Researcher: How does a nanobody grip a surface that mixes tyrosine rings and hydrocarbon side chains with charged arginines? The target is DNA-directed RNA polymerase subunit Rpo5 from Thermococcus kodakarensis.

Target sequence: MAAKKEFNIFDHVLVPEHRILSEEEKEELLKKYRIRISQLPQIKASDPAVVALGAKPGDVIEIKRKSPTAGYYYYYRLVVED

Starting nanobody, numbered sequentially: QVQLVESGGGMVQPGGSLRLSCAASGFTFMLWGMHWVRRAPGKGPEWVSTIGPFEGPTSYADSVEGRFTISRDNAKNTLYLQMNSLKPEDTALYYCAKDTDDTYDYENPYWGQGTQVTVSS

This is the structural model for those sequences.
């Protein structure tokens, strides 16, 4: 029996898309929703996703999370020191 | 700590309507996606509907689209499910669920205790 191609399995190992907001985008988010940066859920600088992005304390990360029905929505987290 | 308390369930005849509520506390409600999930007798959990953070997009399982409407009141920290044109197959324990903030655990939301909906003649 020929070996199955396992290539596609690794193509589907997904971490939700993360990106660092620009300072302008960060200001727009906080202003639009009338929230203080301290109200954002926090993520530690040592978190593997934060390290992979090169994000630093004070950065706000946007996380694009897919729903089971192929829709999506955005979460925001403040990077903080460990 | 996260608390989710569902209410509004009951018995109703086919074709009837109910409105479920979920009172949320212990987190900044508007920043999180929220879900309704149901469990019919003898079955595993079935996703019903999702509403994204803020006033974000809504989505529905095919079995309820056009009949159910998810909404949220961010000022009152309350999630709603308006259920119209109810059918016997909608009979289930309905749960309110909050997305986890764990980047690596996408499908294990926090759950309430549920509210029973029974649709029968």
């Amino acid at each position: 029996m020929a070996a199955k191609k396992e290539f596609n399995i690794f193509d589907h190992v997904l971490v939700p898309e993360h990106r660092i907001l620009s300072e302008e985008e960060k200001e727009e988010l906080l202003k639009k929703y009338r929230i203080r940066i301290s109200q954002l859920p926090q993520i530690k600088a040592s978190d593997p996703a934060v390290v992979a992005l090169g994000a630093k304390p004070g950065d706000v990360i946007e996380i694009k999370r897919k729903s089971p029905t192929a829709g999506y929505y955005y979460y925001y987290r403040l990077v903080v020191e460990d | 700590q996260v608390q989710l308390v569902e209410s509004g369930g009951g018995m109703v005849q086919p074709g009837g309507s109910l409105r479920l509520s979920c009172a949320a506390s212990g987190f900044t409600f508007m920043l999180w996606g929220m879900h309704w999930v149901r469990r019919a007798p003898g079955k595993g959990p079935e996703w019903v509907s999702t509403i994204g953070p803020f006033e974000g997009p809504t989505s529905y399982a095919d079995s309820v689209e056009g009949r159910f409407t998810i909404s949220r009141d961010n000022a009152k920290n309350t999630l709603y499910l308006q259920m119209n044109s109810l059918k016997p197959e909608d009979t289930a324990l309905y749960y309110c669920a909050k997305d986890t903030d764990d980047t690596y655990d996408y499908e294990n939301p926090y759950w309430g205790q549920g509210t029973q909906v029974t649709v029968s003649s």

Modeller: It has to cover nonpolar surface while giving polar groups partners. Initially, CDR1 lies against target Leu40 and Pro41, CDR2 meets a tyrosine-rich strand, and CDR3 hydrogen-bonds to target Tyr73, Tyr75 and Arg77. All structures and binding effects here are computed, not measured, and may be mistaken.

Researcher: With that as the reference, what does W32Y do?

Modeller: It is predicted to be tolerated, with no gain, so the reference stays. In CDR1, Trp32 rests on target Pro41 and Tyr75. Another aromatic ring may serve similarly, though the tyrosine's placement is uncertain.

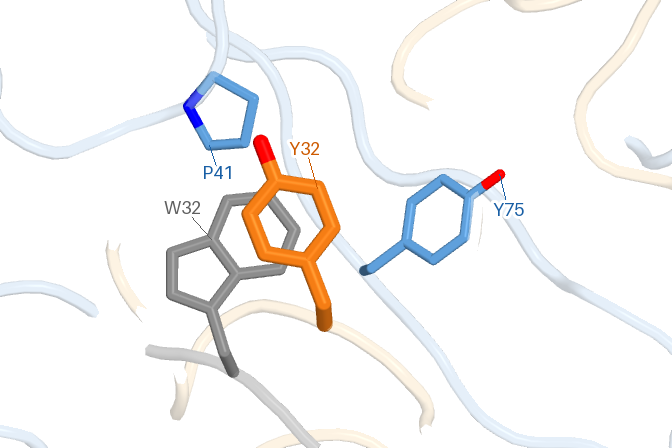
W32Y beside target Pro41 and Tyr75, with the old side chain gray, the new one orange and target residues blue. Throughout, dashed lines are the polar contacts of just the one model drawn; some don't hold up in repeat predictions, and the text doesn't count them.

Researcher: And T50K?

Modeller: The modelled interaction gets weaker. CDR2's Thr50 sits against target Tyr73. Lysine cannot be placed reliably, but a long, charged chain may fit poorly beside that ring.

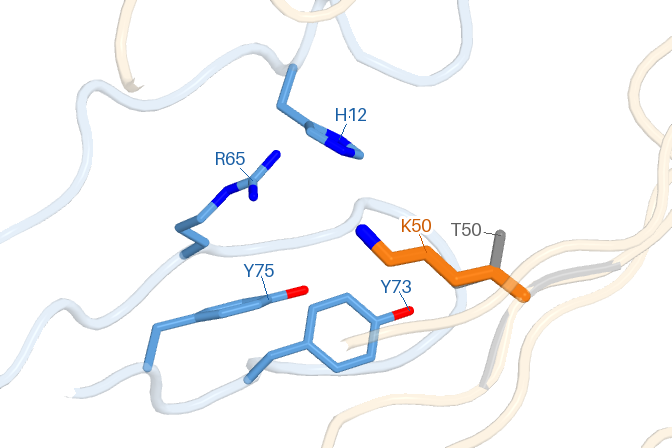
T50K near target His12, Arg65, Tyr73 and Tyr75, with the old binder overlaid on the new pose.

Researcher: What about W32Y+P57W+S59T?

Modeller: This design is predicted to bind more weakly. In CDR2, Pro57 grazes target Tyr72 and Ser59 hydrogen-bonds to target Thr69. The new contacts are uncertain. Since W32Y alone is tolerated, suspicion falls on the bulkier CDR2 residues or the combination.

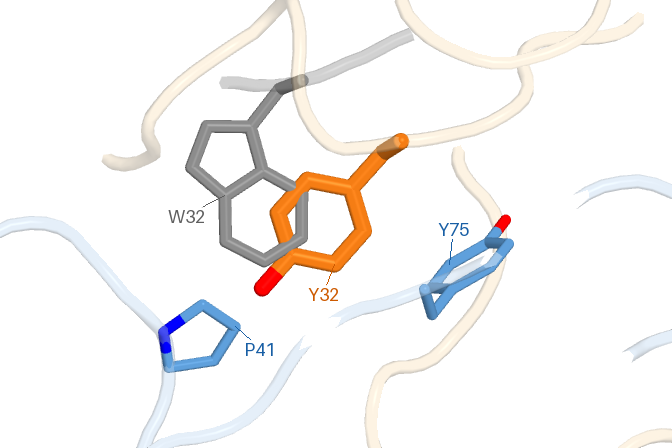
W32Y with target Pro41 and Tyr75.

Researcher: T100E?

Modeller: Predicted binding is essentially unchanged. CDR3's Thr100 only brushes target Arg65. Glutamate could in principle pair with arginine, but no dependable structure supports that here.

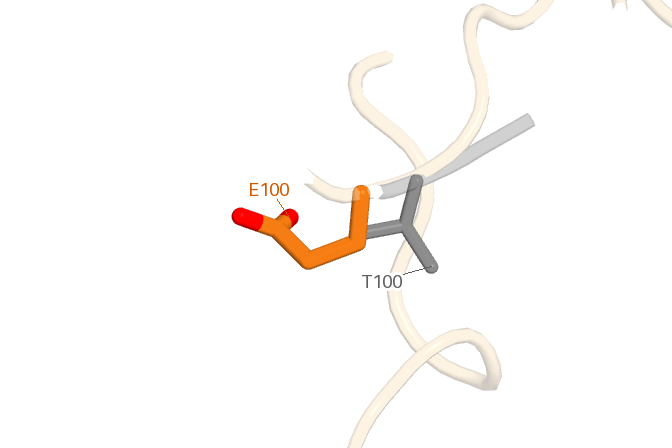
T100E, with no target residue close enough to draw.

Researcher: How does E55G+D99E+T100V+T103S fare?

Modeller: It is predicted to be damaging. Binder Glu55 and Thr100 make little contact, but Asp99 hydrogen-bonds to target Tyr73 and Tyr75, and binder Thr103 to target Arg77. Lengthening Asp99 might misalign its carboxylate, although four changes and an uncertain structure prevent assigning blame.

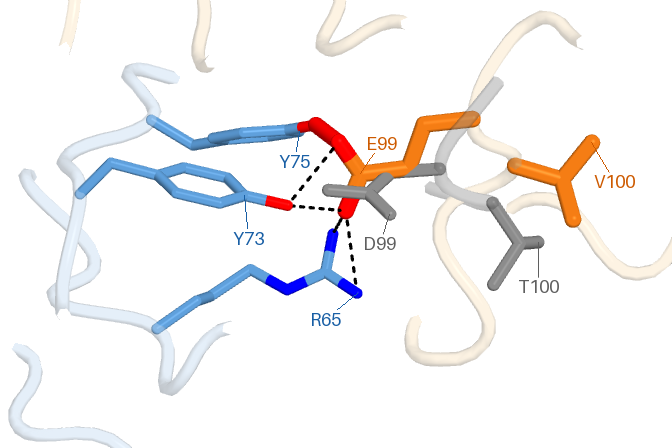
D99E+T100V near target Arg65, Tyr73 and Tyr75.

Researcher: And W32Y+P53V+T103S+N108G?

Modeller: The set is predicted to be tolerated, and the reference stays. CDR2's Pro53 lies on target Tyr73 and Tyr75, while CDR3's Asn108 has no steady partner. The new geometry is unclear, but keeping an aromatic, a small hydrocarbon and a hydroxyl at the contacting positions may suffice.

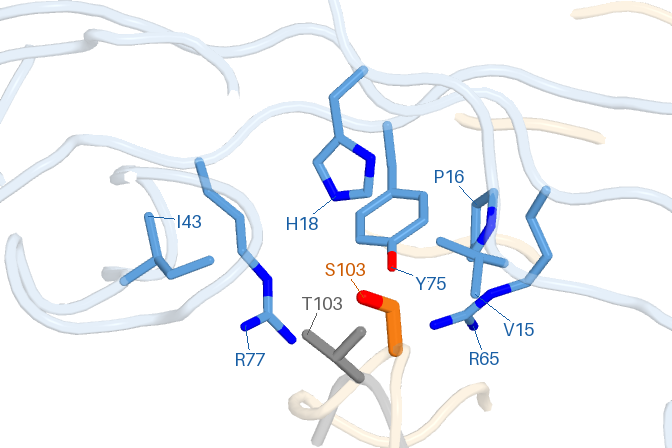
T103S near target Pro16, Ile43, Arg65, Tyr75 and Arg77.

Researcher: What does T103I do?

Modeller: It is predicted to bind more tightly and becomes the reference. Binder residue 103 trades its hydrogen bond to target Arg77 for packing against target Ile63 and Arg77, and the nanobody shifts. Arginine has a hydrocarbon stem, so this patch plausibly rewards nonpolar bulk over a hydroxyl.

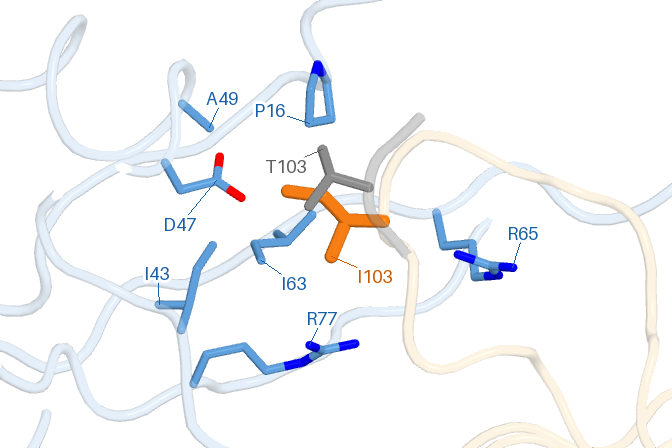
T103I among target Pro16, Ile43, Ile63 and Arg77.

Researcher: P53V+Y106G+E107G?

Modeller: The modelled interaction gets stronger, and all three changes carry forward. Binder Val53 retains contact with target Tyr75 but not Tyr73. CDR3 gives up Tyr106's packing on target Arg65 and Lys66, and both glycines just skim target Asn8. Binder Ile103 gains target Ile43 and Tyr75, although Tyr75 loses hydrogen bonds to binder Gly33 and Asp99. A more flexible loop may seat the isoleucine better, but no single change can be credited.

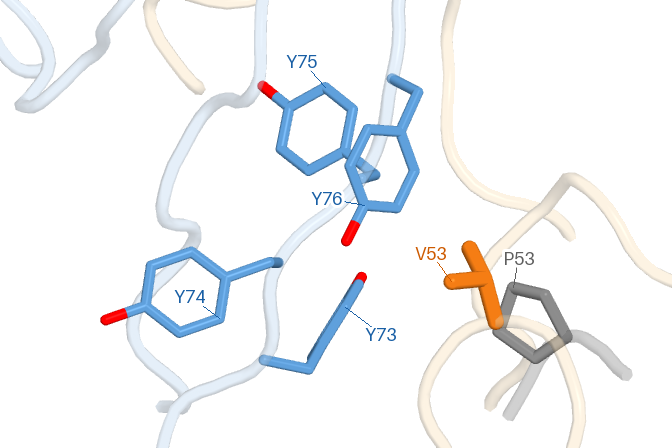
P53V beside target Tyr73, Tyr74, Tyr75 and Tyr76.

Researcher: What about G52V+S59H+D101Y+Y104M?

Modeller: It is predicted to bind far more weakly. CDR3's Tyr104 lies against target Leu14, Pro16 and Asp47, hydrogen-bonding to Asp47 and the backbone of target Ala49. Methionine lacks that ring and hydroxyl. Added bulk could also disturb CDR2, or binder Asp101's backbone bond to target Arg77. No reliable structure separates these possibilities.

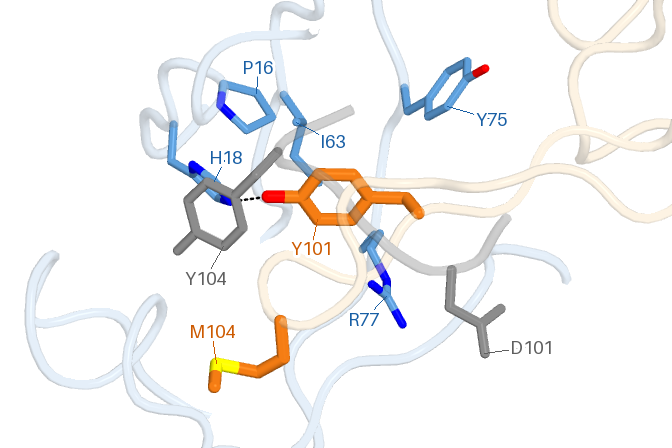
D101Y+Y104M near target Pro16, Ile63, Tyr75 and Arg77, with the old binder overlaid on the new pose.

Researcher: And L31V?

Modeller: Predicted binding is probably weaker, so the reference stands. CDR1's Leu31 reaches target Gln39, Leu40 and Pro41, whereas the shorter valine reaches only Pro41. Contacts elsewhere are both gained and lost, leaving the cause unclear.

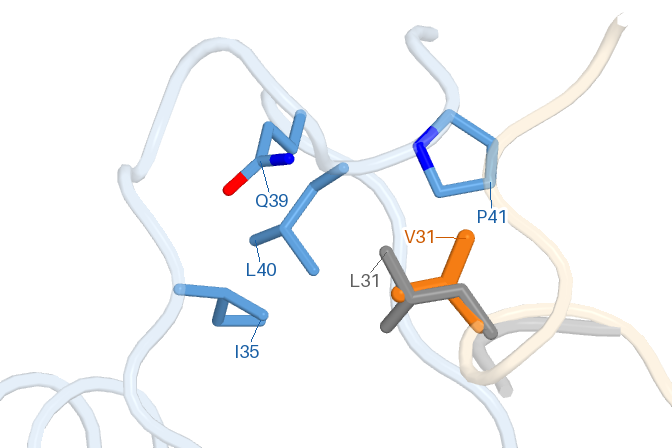
L31V beside target Ile35, Gln39, Leu40 and Pro41.

Researcher: L31N+W32Y+I103S+P109L?

Modeller: This is predicted to be very damaging. Binder Leu31 and Ile103 both turn polar, plausibly sacrificing nonpolar packing, including the isoleucine's on target Pro16, Ile43, Ile63 and Tyr75. CDR3's Pro109 only grazes the target's N-terminus. The new contacts and each change's share are unresolved.

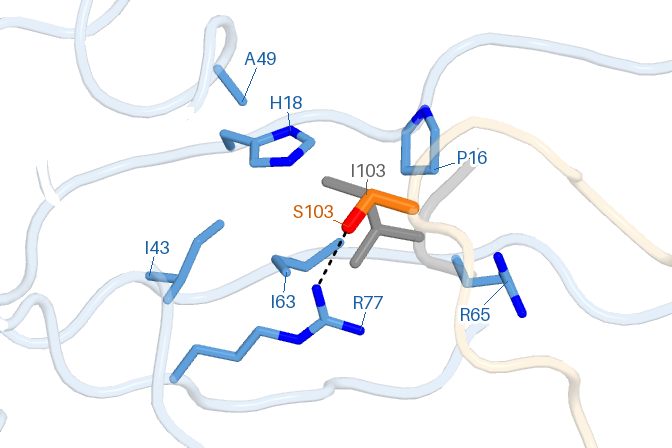
I103S among target Pro16, Ile43, Ile63 and Arg77.

Researcher: How does V53P+Y104H+G106Y fare?

Modeller: The modelled interaction gets much weaker. Binder Pro53 and Tyr106 return, while histidine replaces the well-connected Tyr104. Its shorter reach toward target Pro16 and Ala49 might matter, but the arrangement is too uncertain to say.

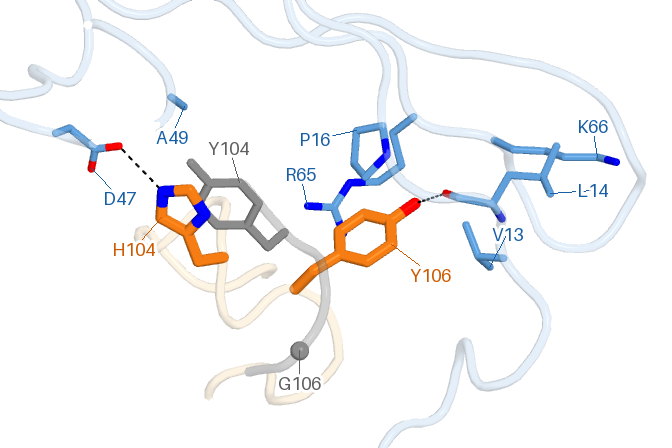
Y104H+G106Y near target Pro16, Asp47, Ala49, Arg65 and Lys66.

Researcher: And L31V+V53P+Y104H+G106Y?

Modeller: It is predicted to be advantageous and becomes the reference. The nanobody shifts: its Pro53 spans target Tyr73, Tyr74 and Tyr75, its His104 hydrogen-bonds to target Asp47, and its Tyr106 lies on target Arg65. Binder Val31 touches target Pro41, while binder Trp32 and Gly33 regain target Tyr75.

Only L31V separates this from the previous design, yet alone it probably weakens predicted binding. The effects do not simply add, perhaps because the combination seats the loops differently. Valine's own contact does not explain the reversal.

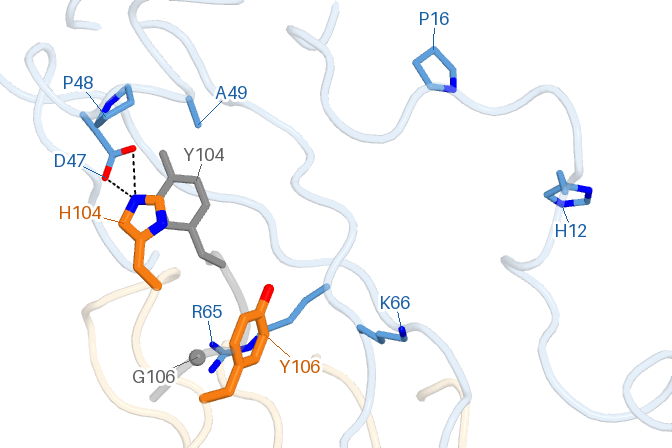
Y104H+G106Y near target His12, Asp47, Pro48, Arg65 and Lys66.

Researcher: What about W32Y+G33Y+T50L?

Modeller: It is predicted to bind much more weakly. Binder Gly33's backbone hydrogen-bonds to target Tyr75, and binder Thr50 now hydrogen-bonds to target Ser67. A ring replacing glycine could obstruct that close approach, and leucine has no hydroxyl. Both are inferences, as the new structure is unreliable.

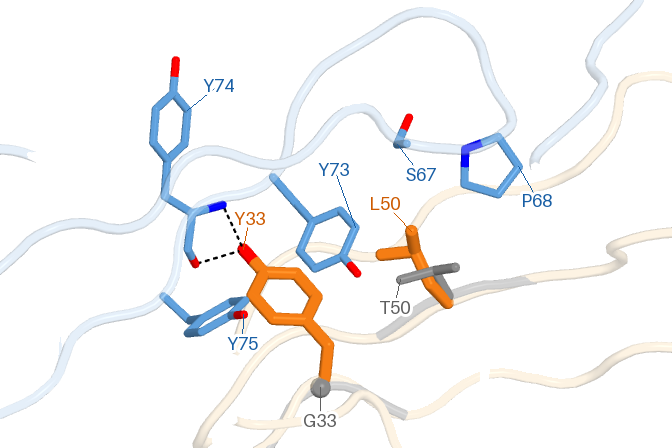
G33Y+T50L near target Ser67, Pro68, Tyr73 and Tyr75, with the old binder overlaid on the new pose.

Researcher: T50H?

Modeller: That is predicted to be severely damaging. Histidine still meets target Tyr73, but the bond to target Ser67 disappears. The nanobody moves, and its His35 loses target Pro68 and Tyr73. Together with lysine and leucine, this suggests little room for anything larger than threonine.

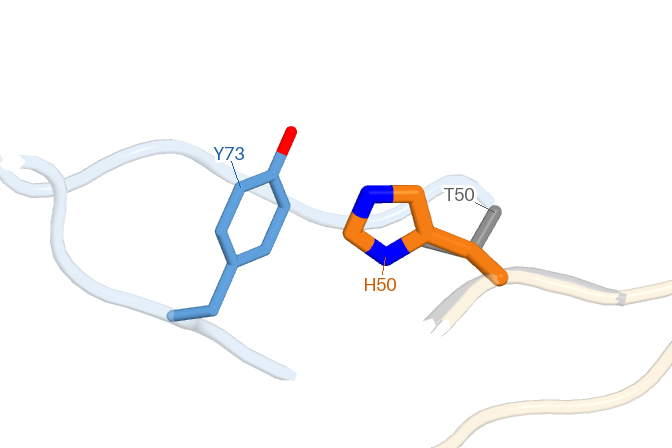
T50H beside target Tyr73, with the old binder overlaid on the new pose.

Researcher: What does P53W do?

Modeller: The modelled interaction gets far weaker. Binder Pro53 nestles against target Tyr73, Tyr74 and Tyr75. Tryptophan has no dependable placement and is probably too large for a spot that accommodates proline or, in some combinations, valine.

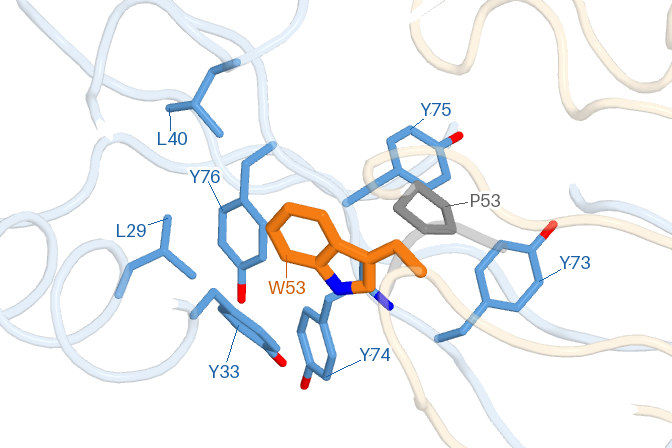
P53W near target Leu29, Tyr33, Leu40 and Tyr73 through Tyr76.

Researcher: And H104Y?

Modeller: It is predicted to be tolerated, without displacing the reference. Tyrosine keeps the hydrogen bond to target Asp47, adds packing there and on target Pro16, and bonds to target Ala49's backbone. Meanwhile, binder His35 and Glu55 lose packing on target Tyr73 and Tyr33, respectively, which may offset those gains.

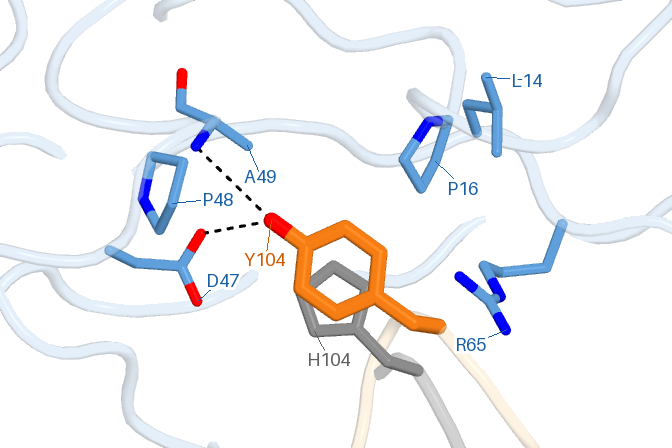
H104Y beside target Leu14, Pro16, Asp47 and Ala49.

Researcher: Which design ranks highest overall?

Modeller: The one differing from the start by L31V+T103I+Y104H+E107G. It is predicted to bind far more tightly than the start, with a confidently modelled interface.

Its sequence: QVQLVESGGGMVQPGGSLRLSCAASGFTFMVWGMHWVRRAPGKGPEWVSTIGPFEGPTSYADSVEGRFTISRDNAKNTLYLQMNSLKPEDTALYYCAKDTDDIHDYGNPYWGQGTQVTVSS

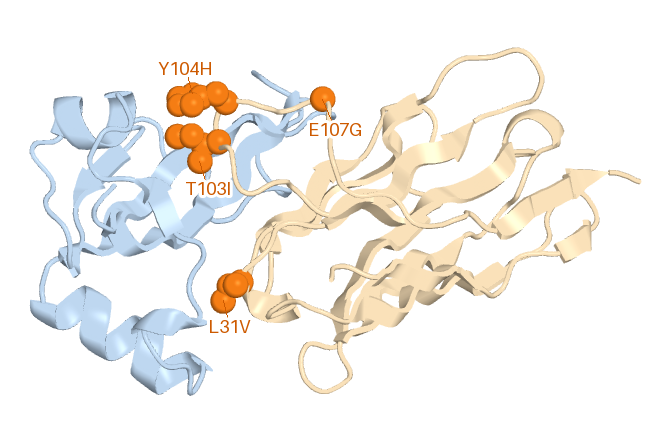
The whole complex, with the target pale blue, the binder pale orange and side chains differing from the start as orange spheres.

Researcher: What does this target want from a binder?

Modeller: The predictions favor a close fit around the target's tyrosine-rich strand. On the binder, that means an aromatic at 32, glycine at 33, a small hydroxyl-bearing residue at 50 and a compact nonpolar one at 53. Binder Phe54 covers target Leu29, Tyr33, Ile35 and Tyr76. Among polar contacts, binder Ser59 bonds to target Ser67 and Thr69, while binder Asp99 bonds to target Tyr73 and Tyr75 and forms a salt bridge with target Arg65.

The clearest predicted gain from one change is isoleucine at binder position 103, facing target Ile43, Ile63 and Arg77. At binder position 104, histidine or tyrosine can hydrogen-bond to target Asp47, and at 31 the choice between leucine and valine depends on the other loops. The predictions argue against bulk at 50 and 53 and, less directly, against enlarging Gly33 or making 31 and 103 polar.